Biochemist: The target is a DUF3316 domain-containing protein from Agarivorans.

Target sequence: MVLFKRGVSLLLLSLCMFSQFTLAETASDSNWVLHKQRIEALLQAIEQADLTFVRNGSEHNPQQAGEHLRMKLKRAQNSWFAPDKESWTAEMFIDKLASKSSLSGKPYQIRFTNGEQVDSSIWLYQQLALYDQQQGAQ

Starting minibinder: MSLEELWKKILDDEDLSLEQLYKLGEGVLKEAKKDPEKYRFNLKVVAEEIEKVLKEKGVSDPRYEEIKKNV

A model of the two together, with the target as the first chain:
Amino acid sequence: MVLFKRGVSLLLLSLCMFSQFTLAETASDSNWVLHKQRIEALLQAIEQADLTFVRNGSEHNPQQAGEHLRMKLKRAQNSWFAPDKESWTAEMFIDKLASKSSLSGKPYQIRFTNGEQVDSSIWLYQQLALYDQQQGAQ
Amino acid sequence: MSLEELWKKILDDEDLSLEQLYKLGEGVLKEAKKDPEKYRFNLKVVAEEIEKVLKEKGVSDPRYEEIKKNV
Repeated sequence: MVLFKRGVSLLLLSLCMFSQFTLAETASDSNWVLHKQRIEALLQAIEQADLTFVRNGSEHNPQQAGEHLRMKLKRAQNSWFAPDKESWTAEMFIDKLASKSSLSGKPYQIRFTNGEQVDSSIWLYQQLALYDQQQGAQ
Repeated sequence: MSLEELWKKILDDEDLSLEQLYKLGEGVLKEAKKDPEKYRFNLKVVAEEIEKVLKEKGVSDPRYEEIKKNV
């Protein structure tokens, strides 16, 4: 009975060491992987929303908005005069690309089904906060 | 309009004139000849926008063929 109790304790220590080693490996991952996951979550939130997206006076459905912002992100990340691809955070994606015209700075907007319209940056930051909370609960 | 501003119009999905597209395309092509892998995507994007305009006008243009062959 004592041997089984000590054997279980050694197994728990091994699991703790393995979990600690796994957490260290995850913490040493590239910030770019984390940034990509947070940006992808925003793009999926856009594509799945039951909202109207408004840019430059034109209305777009969720699929059209997602396609535009995926294209805009890919094009911006490959620009010779833009920040390095690895430096793109979800916040930069919102602030520089998803929330406004790159040329004019005119805000993009979201219209809810009740007709209320807000700057897309407000809604996008709410989606980011929900994603981050969900990841912290994991 | 600078090359950066023309590229921002591309990012915003705004229409460019054919003259603006060739100005941008020539600037991107210059960089792509120095570093093809880094700029091939940008050159492809500009070539596609030029092709769209040429098809709408029903014309061909040797300048487009030069850009396209470097994609």

All structures and binding effects discussed here are computed rather than measured.

What does F41D, in the binder's third helix, do?

Structural biologist: Predicted affinity stays about the same. Phe41 rests against the target's Lys74, Arg75 and Asn78, whereas the smaller aspartate only grazes Asn78. The contacts don't explain why that loss is tolerated. The starting sequence remains the working design.

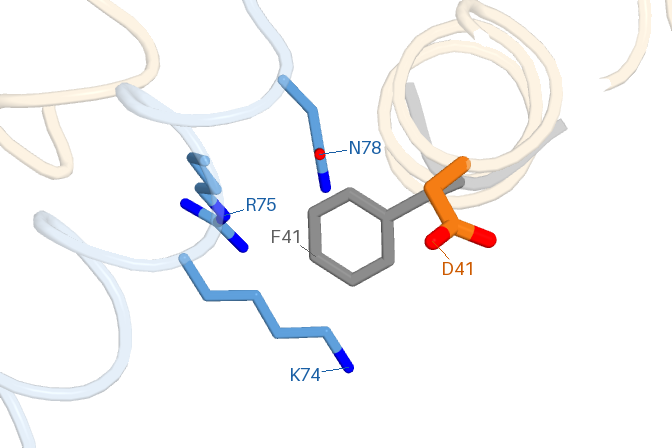
F41D beside target Lys74, Arg75 and Asn78, with the old side chain gray, the new one orange and target residues blue. Dashes in these pictures mark polar contacts in a single prediction; a bond that most other predictions lack is treated as absent in the text.

Biochemist: What about L3M+Y22F, in the first and second helices?

Structural biologist: This variant is predicted to bind far better and becomes the working design. Leu3 only brushes the target's Trp80 and Phe81, but flexible Met3 settles against Trp80, as do the binder's Glu4 and Trp7. Position 22 makes no lasting target contact with either ring. Better burial of Trp80 may explain the gain, though neither replacement is tested alone.

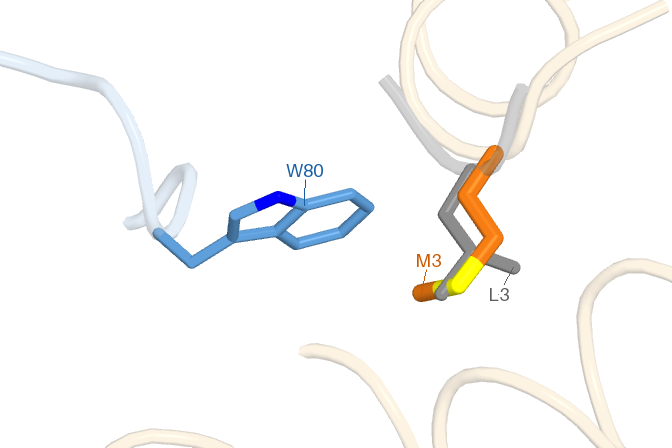
L3M beside target Trp80.

Biochemist: And E14T, in the loop after the first helix?

Structural biologist: It is expected to reduce affinity sharply. Glu14 lightly touches the target's Asn56, Ser101 and Leu103, and with threonine the binder cannot be placed reliably. Such faint contacts don't account for so large an effect.

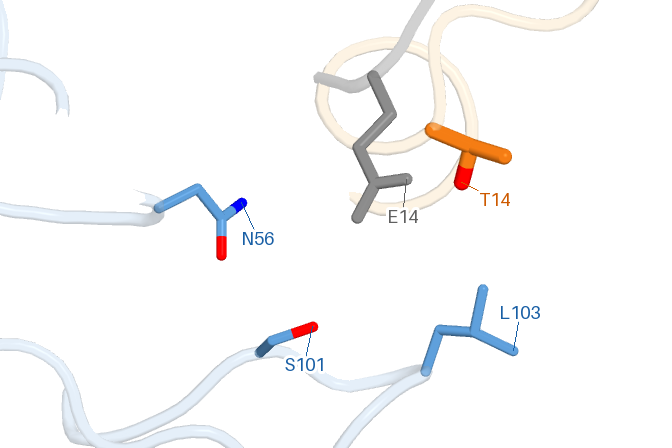
E14T, overlaid on the earlier pose, with target Asn56, Ser101 and Leu103.

Biochemist: How does W7Y, in the first helix, fare?

Structural biologist: It is expected to enhance affinity and is carried forward. Trp7 lies against the target's Arg75, Trp80 and Phe81 and hydrogen-bonds to Ser79. Tyr7 keeps both aromatic neighbors, touches Ser79 and hydrogen-bonds to the Arg75 backbone. Binder Asn42 gains a bond to the Trp80 backbone and binder Glu48 a salt bridge with Arg75, although binder Glu4 leaves Trp80. The smaller ring may let the third helix sit closer.

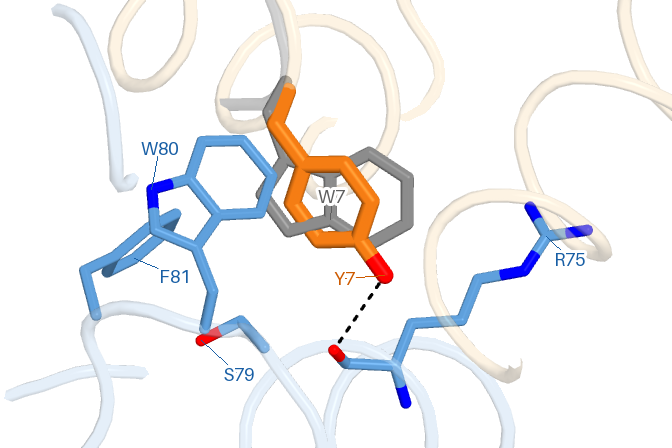
W7Y among target Arg75, Ser79, Trp80 and Phe81.

Biochemist: What happens with E5R+D12T, in the same helix?

Structural biologist: The pair is predicted to bind much worse. Asp12 forms a salt bridge with the target's Lys72 and hydrogen-bonds to Ser101 and the backbone of Ser102 and Leu103. Thr12 manages only a bond to Ser102, while Arg5 loses the contact Glu5 makes with Leu103. Losing the carboxylate network is a plausible cause, but the charge reversal at position 5 could contribute.

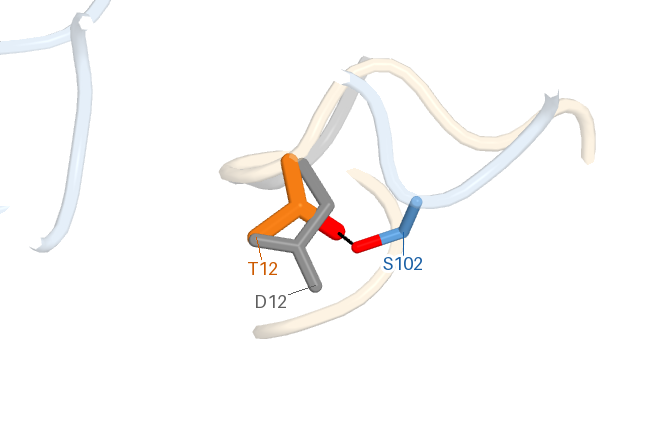
D12T near target Ser102, with the old binder overlaid on the new pose.

Biochemist: And I10T, also in the first helix?

Structural biologist: That is expected to hurt badly. Ile10 leans on the target's Arg75. With threonine the binder adopts a different pose, in which Thr10 meets target Lys72, Ala76 and Leu97 and hydrogen-bonds to Ser102. Isoleucine's nonpolar shape probably helps hold the original arrangement.

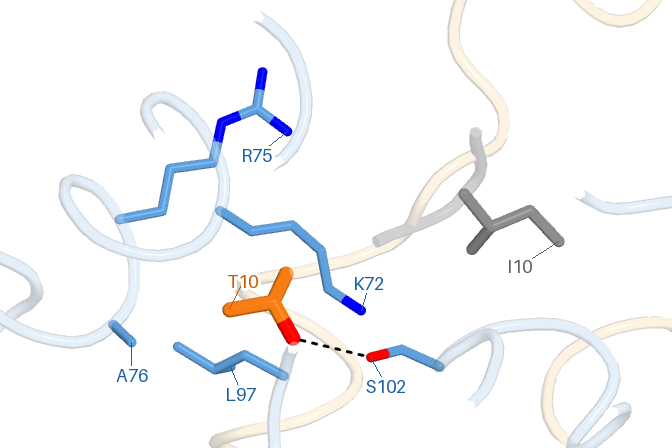
I10T with target Lys72, Arg75, Ala76, Leu97 and Ser102, the old binder overlaid on the new pose.

Biochemist: What about K8F+L11S, on either side of it?

Structural biologist: Predicted binding is far worse, and no reliable pose emerges. In the working design, Lys8 lies along the target's Phe81, Ser102 and Leu103, and Leu11 nestles among Lys72, Arg75 and Ala76. Serine might leave a hollow and phenylalanine might crowd its neighbors, but their effects can't be separated.

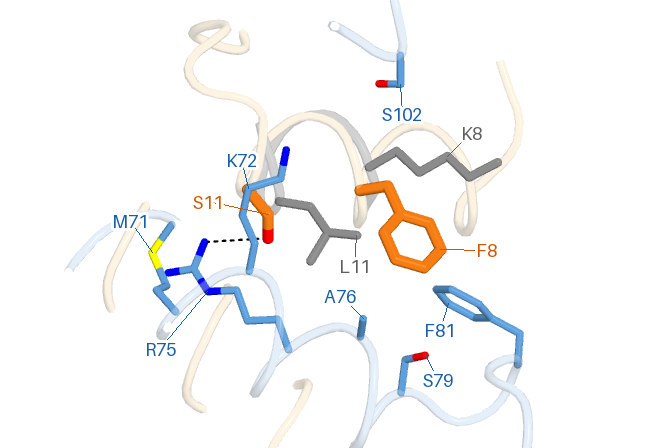
K8F+L11S with target residues including Lys72, Arg75, Ala76, Phe81 and Ser102.

Biochemist: What does an aromatic ring do in I10Y?

Structural biologist: It is expected to reduce affinity greatly. Tyr10 still touches the target's Arg75 and adds hydrogen bonds to it. However, binder Tyr7 loses target Trp80, and binder Glu4 and Lys8 lose target Phe81. The bulkier ring may pry the helix off that aromatic patch.

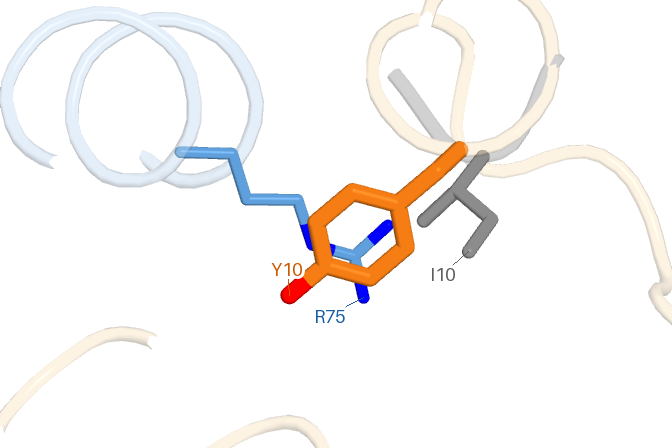
I10Y beside target Arg75.

Biochemist: How about a positive charge, with F41K?

Structural biologist: The variant is predicted to bind about as well, so the working design stands. Lys41 keeps the target's Asn78 but gives up Lys74 and Arg75, and binder Tyr7 loses its bond to the Arg75 backbone. Why these losses cost so little is unclear.

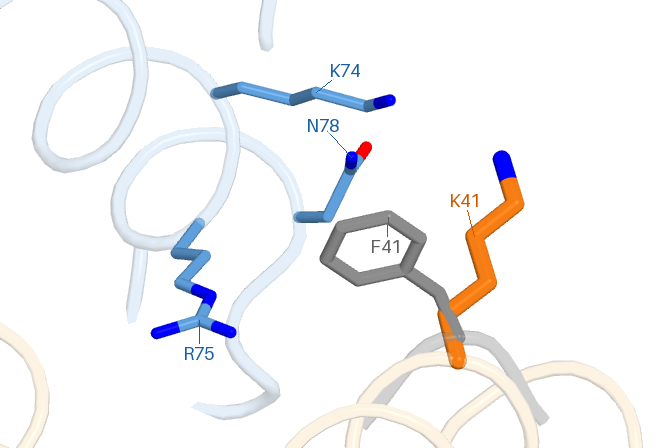
F41K with target Lys74, Arg75 and Asn78.

Biochemist: And L11M, back in the first helix?

Structural biologist: Expected affinity hardly moves, and leucine stays. Met11 retains the target's Lys72 and Ala76 and a backbone hydrogen bond to His68. Target Arg75 loses this residue and its salt bridge with binder Glu48, but gains packing from binder Tyr7. A similarly sized hydrophobic chain seems adequate here.

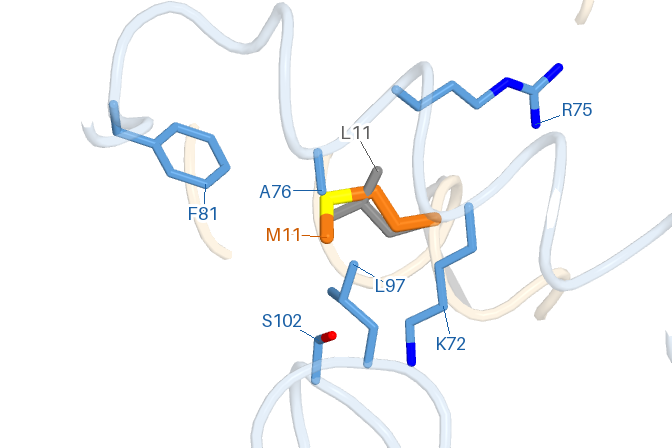
L11M with target residues including Lys72, Arg75 and Ala76.

Biochemist: What does D13I do, just past that helix?

Structural biologist: It is expected neither to help nor to hurt, and isn't kept. Asp13 forms a salt bridge with the target's Arg55 and touches His68, whereas Ile13 meets Arg75 in a shifted pose. Binder Leu6 and Ile10 reach target Trp80 as binder Tyr7 leaves it, so gains may offset losses.

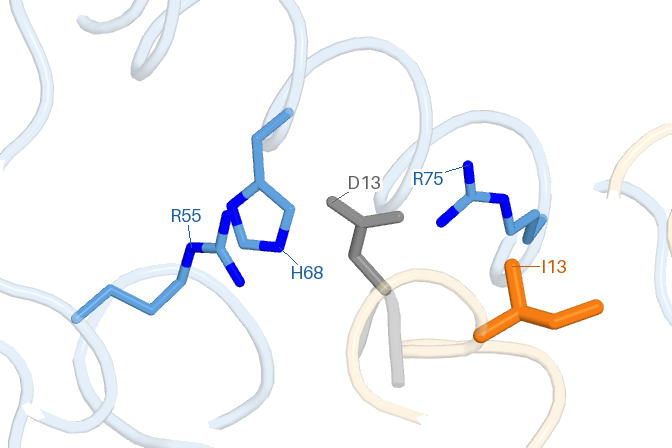
D13I with target Arg55, His68 and Arg75.

Biochemist: And swapping one ring for another, with F41H?

Structural biologist: A large drop in affinity is predicted. Phenylalanine covers the target's Lys74, Arg75 and Asn78, while the histidine variant has no dependable pose, leaving no new contacts to interpret.

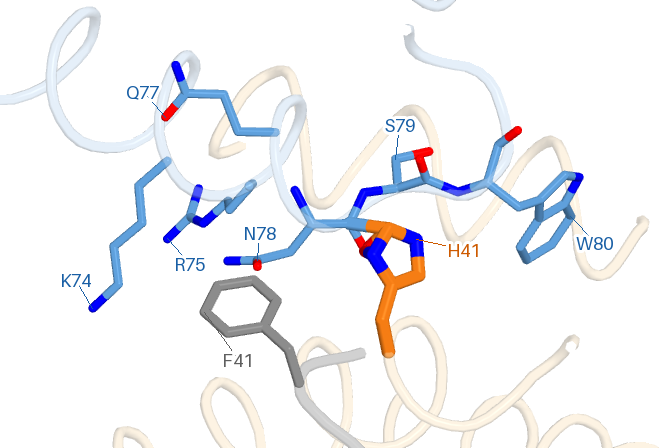
F41H with target residues including Lys74, Arg75, Asn78 and Trp80.

Biochemist: What does F41D do in the present working design?

Structural biologist: Here it is predicted to bind worse. Asp41 holds the target's Asn78 but loses Lys74 and Arg75. The same replacement is neutral in the starting sequence, so its cost seems to depend on the surrounding interface.

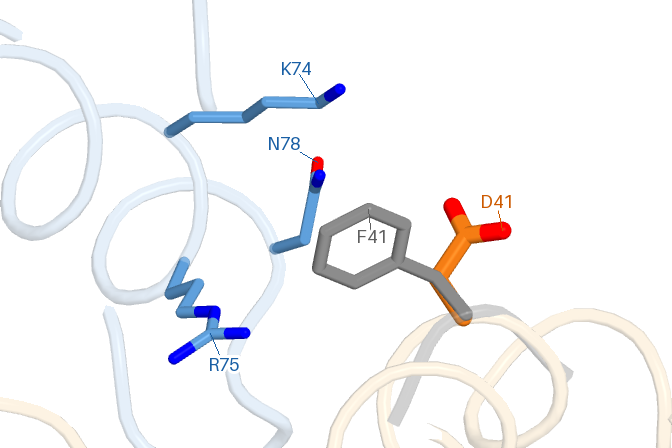
F41D with target Lys74, Arg75 and Asn78.

Biochemist: How does D13G, in the loop, turn out?

Structural biologist: It is expected to help, and joins the working design. Gly13 gives up the salt bridge with the target's Arg55 and only skims His68, which also loses its bond to binder Leu11. Meanwhile, binder Lys52 no longer sits near the like-charged target Arg75. That relief, or glycine's backbone freedom, may contribute, but the contacts don't settle it.

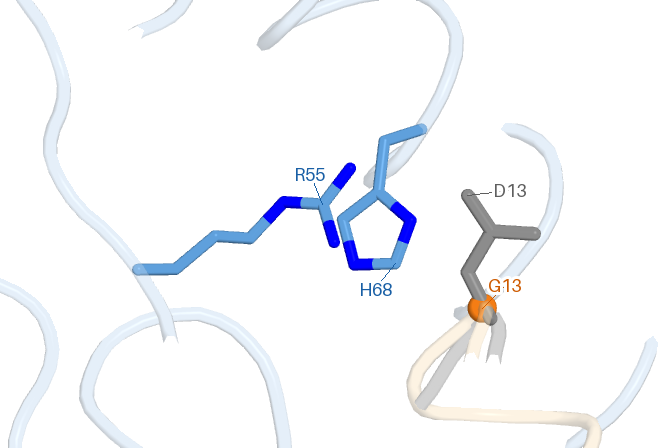
D13G near target Arg55 and His68.

Biochemist: With that glycine in place, what about F41H?

Structural biologist: Again, binding is predicted to be much worse. His41 reaches only the target's Asn78, and binder Met1 and Tyr7 lose target Leu103 and Ser79, respectively. Lysine also keeps only Asn78 yet is tolerated, so lost packing at position 41 can't be the whole explanation.

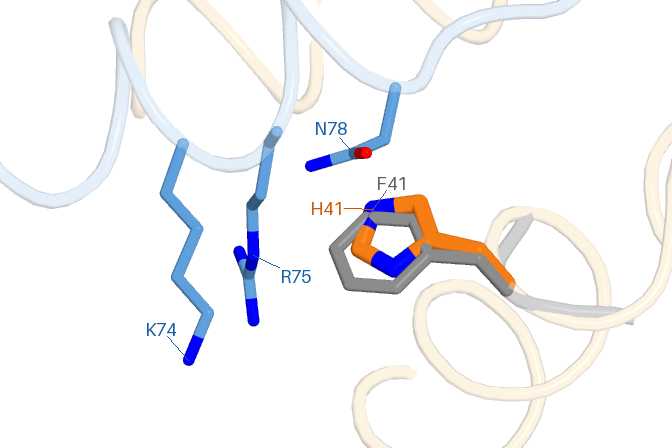
F41H with target Lys74, Arg75 and Asn78.

Biochemist: And V28L, in the second helix?

Structural biologist: Predicted affinity is essentially unchanged, so valine stays. Both side chains rest on the target's Trp80, and the extra carbon apparently adds little.

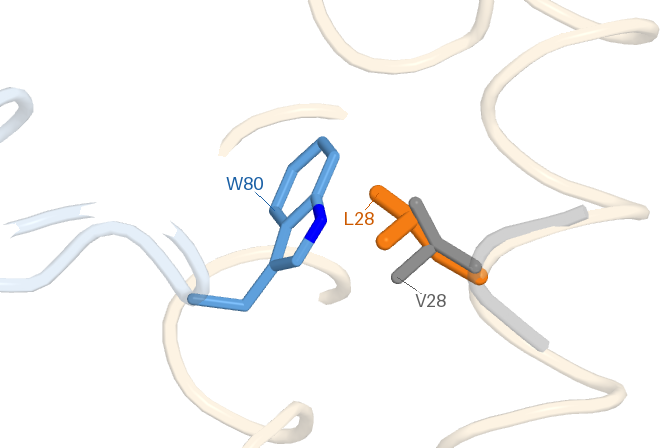
V28L beside target Trp80.

Biochemist: What about K23N, in that helix too?

Structural biologist: No real change in binding is expected, and lysine is retained. Neither residue makes steady contact with the target, which probably explains it.

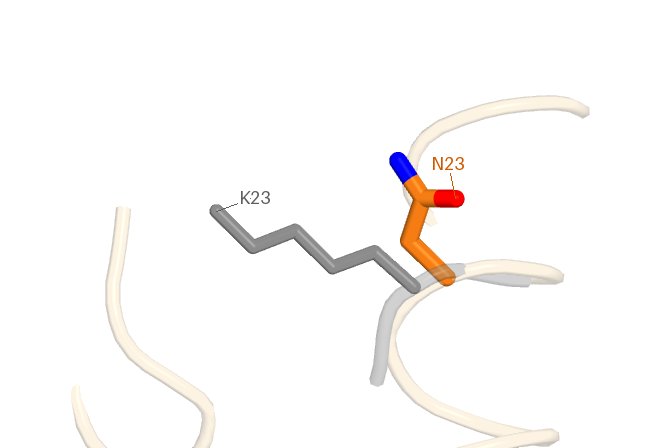
K23N, with no target residue close enough to be drawn.

Biochemist: Which design comes out best overall?

Structural biologist: The one carrying L3M+W7Y+D13G+Y22F. It is predicted to bind far better than the start, with a confidently modelled interface.

Final sequence: MSMEELYKKILDGEDLSLEQLFKLGEGVLKEAKKDPEKYRFNLKVVAEEIEKVLKEKGVSDPRYEEIKKNV

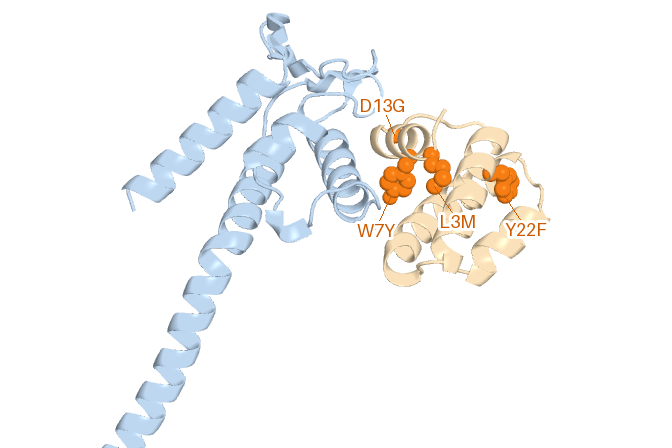
The final complex, with the target pale blue, the binder pale orange and side chains that differ from the start as orange spheres.

Biochemist: So what does this target want from a binder?

Structural biologist: The predictions favor covering the target's Trp80 and Phe81. Binder Tyr7 touches both, while Met3, introduced together with Phe22, and valine or leucine at 28 add nonpolar contact with Trp80. Against the target helix bearing Lys72, Arg75 and Ala76, they favor isoleucine at binder position 10 and leucine or methionine at 11, with binder Glu48 and Glu49 pairing with Arg75.

They also favor keeping Asp12, whose carboxylate suits target Lys72 and the loop from Ser101 to Leu103, followed by glycine at binder position 13 and glutamate at 14. Phenylalanine suits position 41, where lysine is tolerated.

The predictions argue against histidine at 41, aspartate there in the improved interface, threonine or tyrosine at 10, threonine at 14, and the pairs E5R+D12T and K8F+L11S.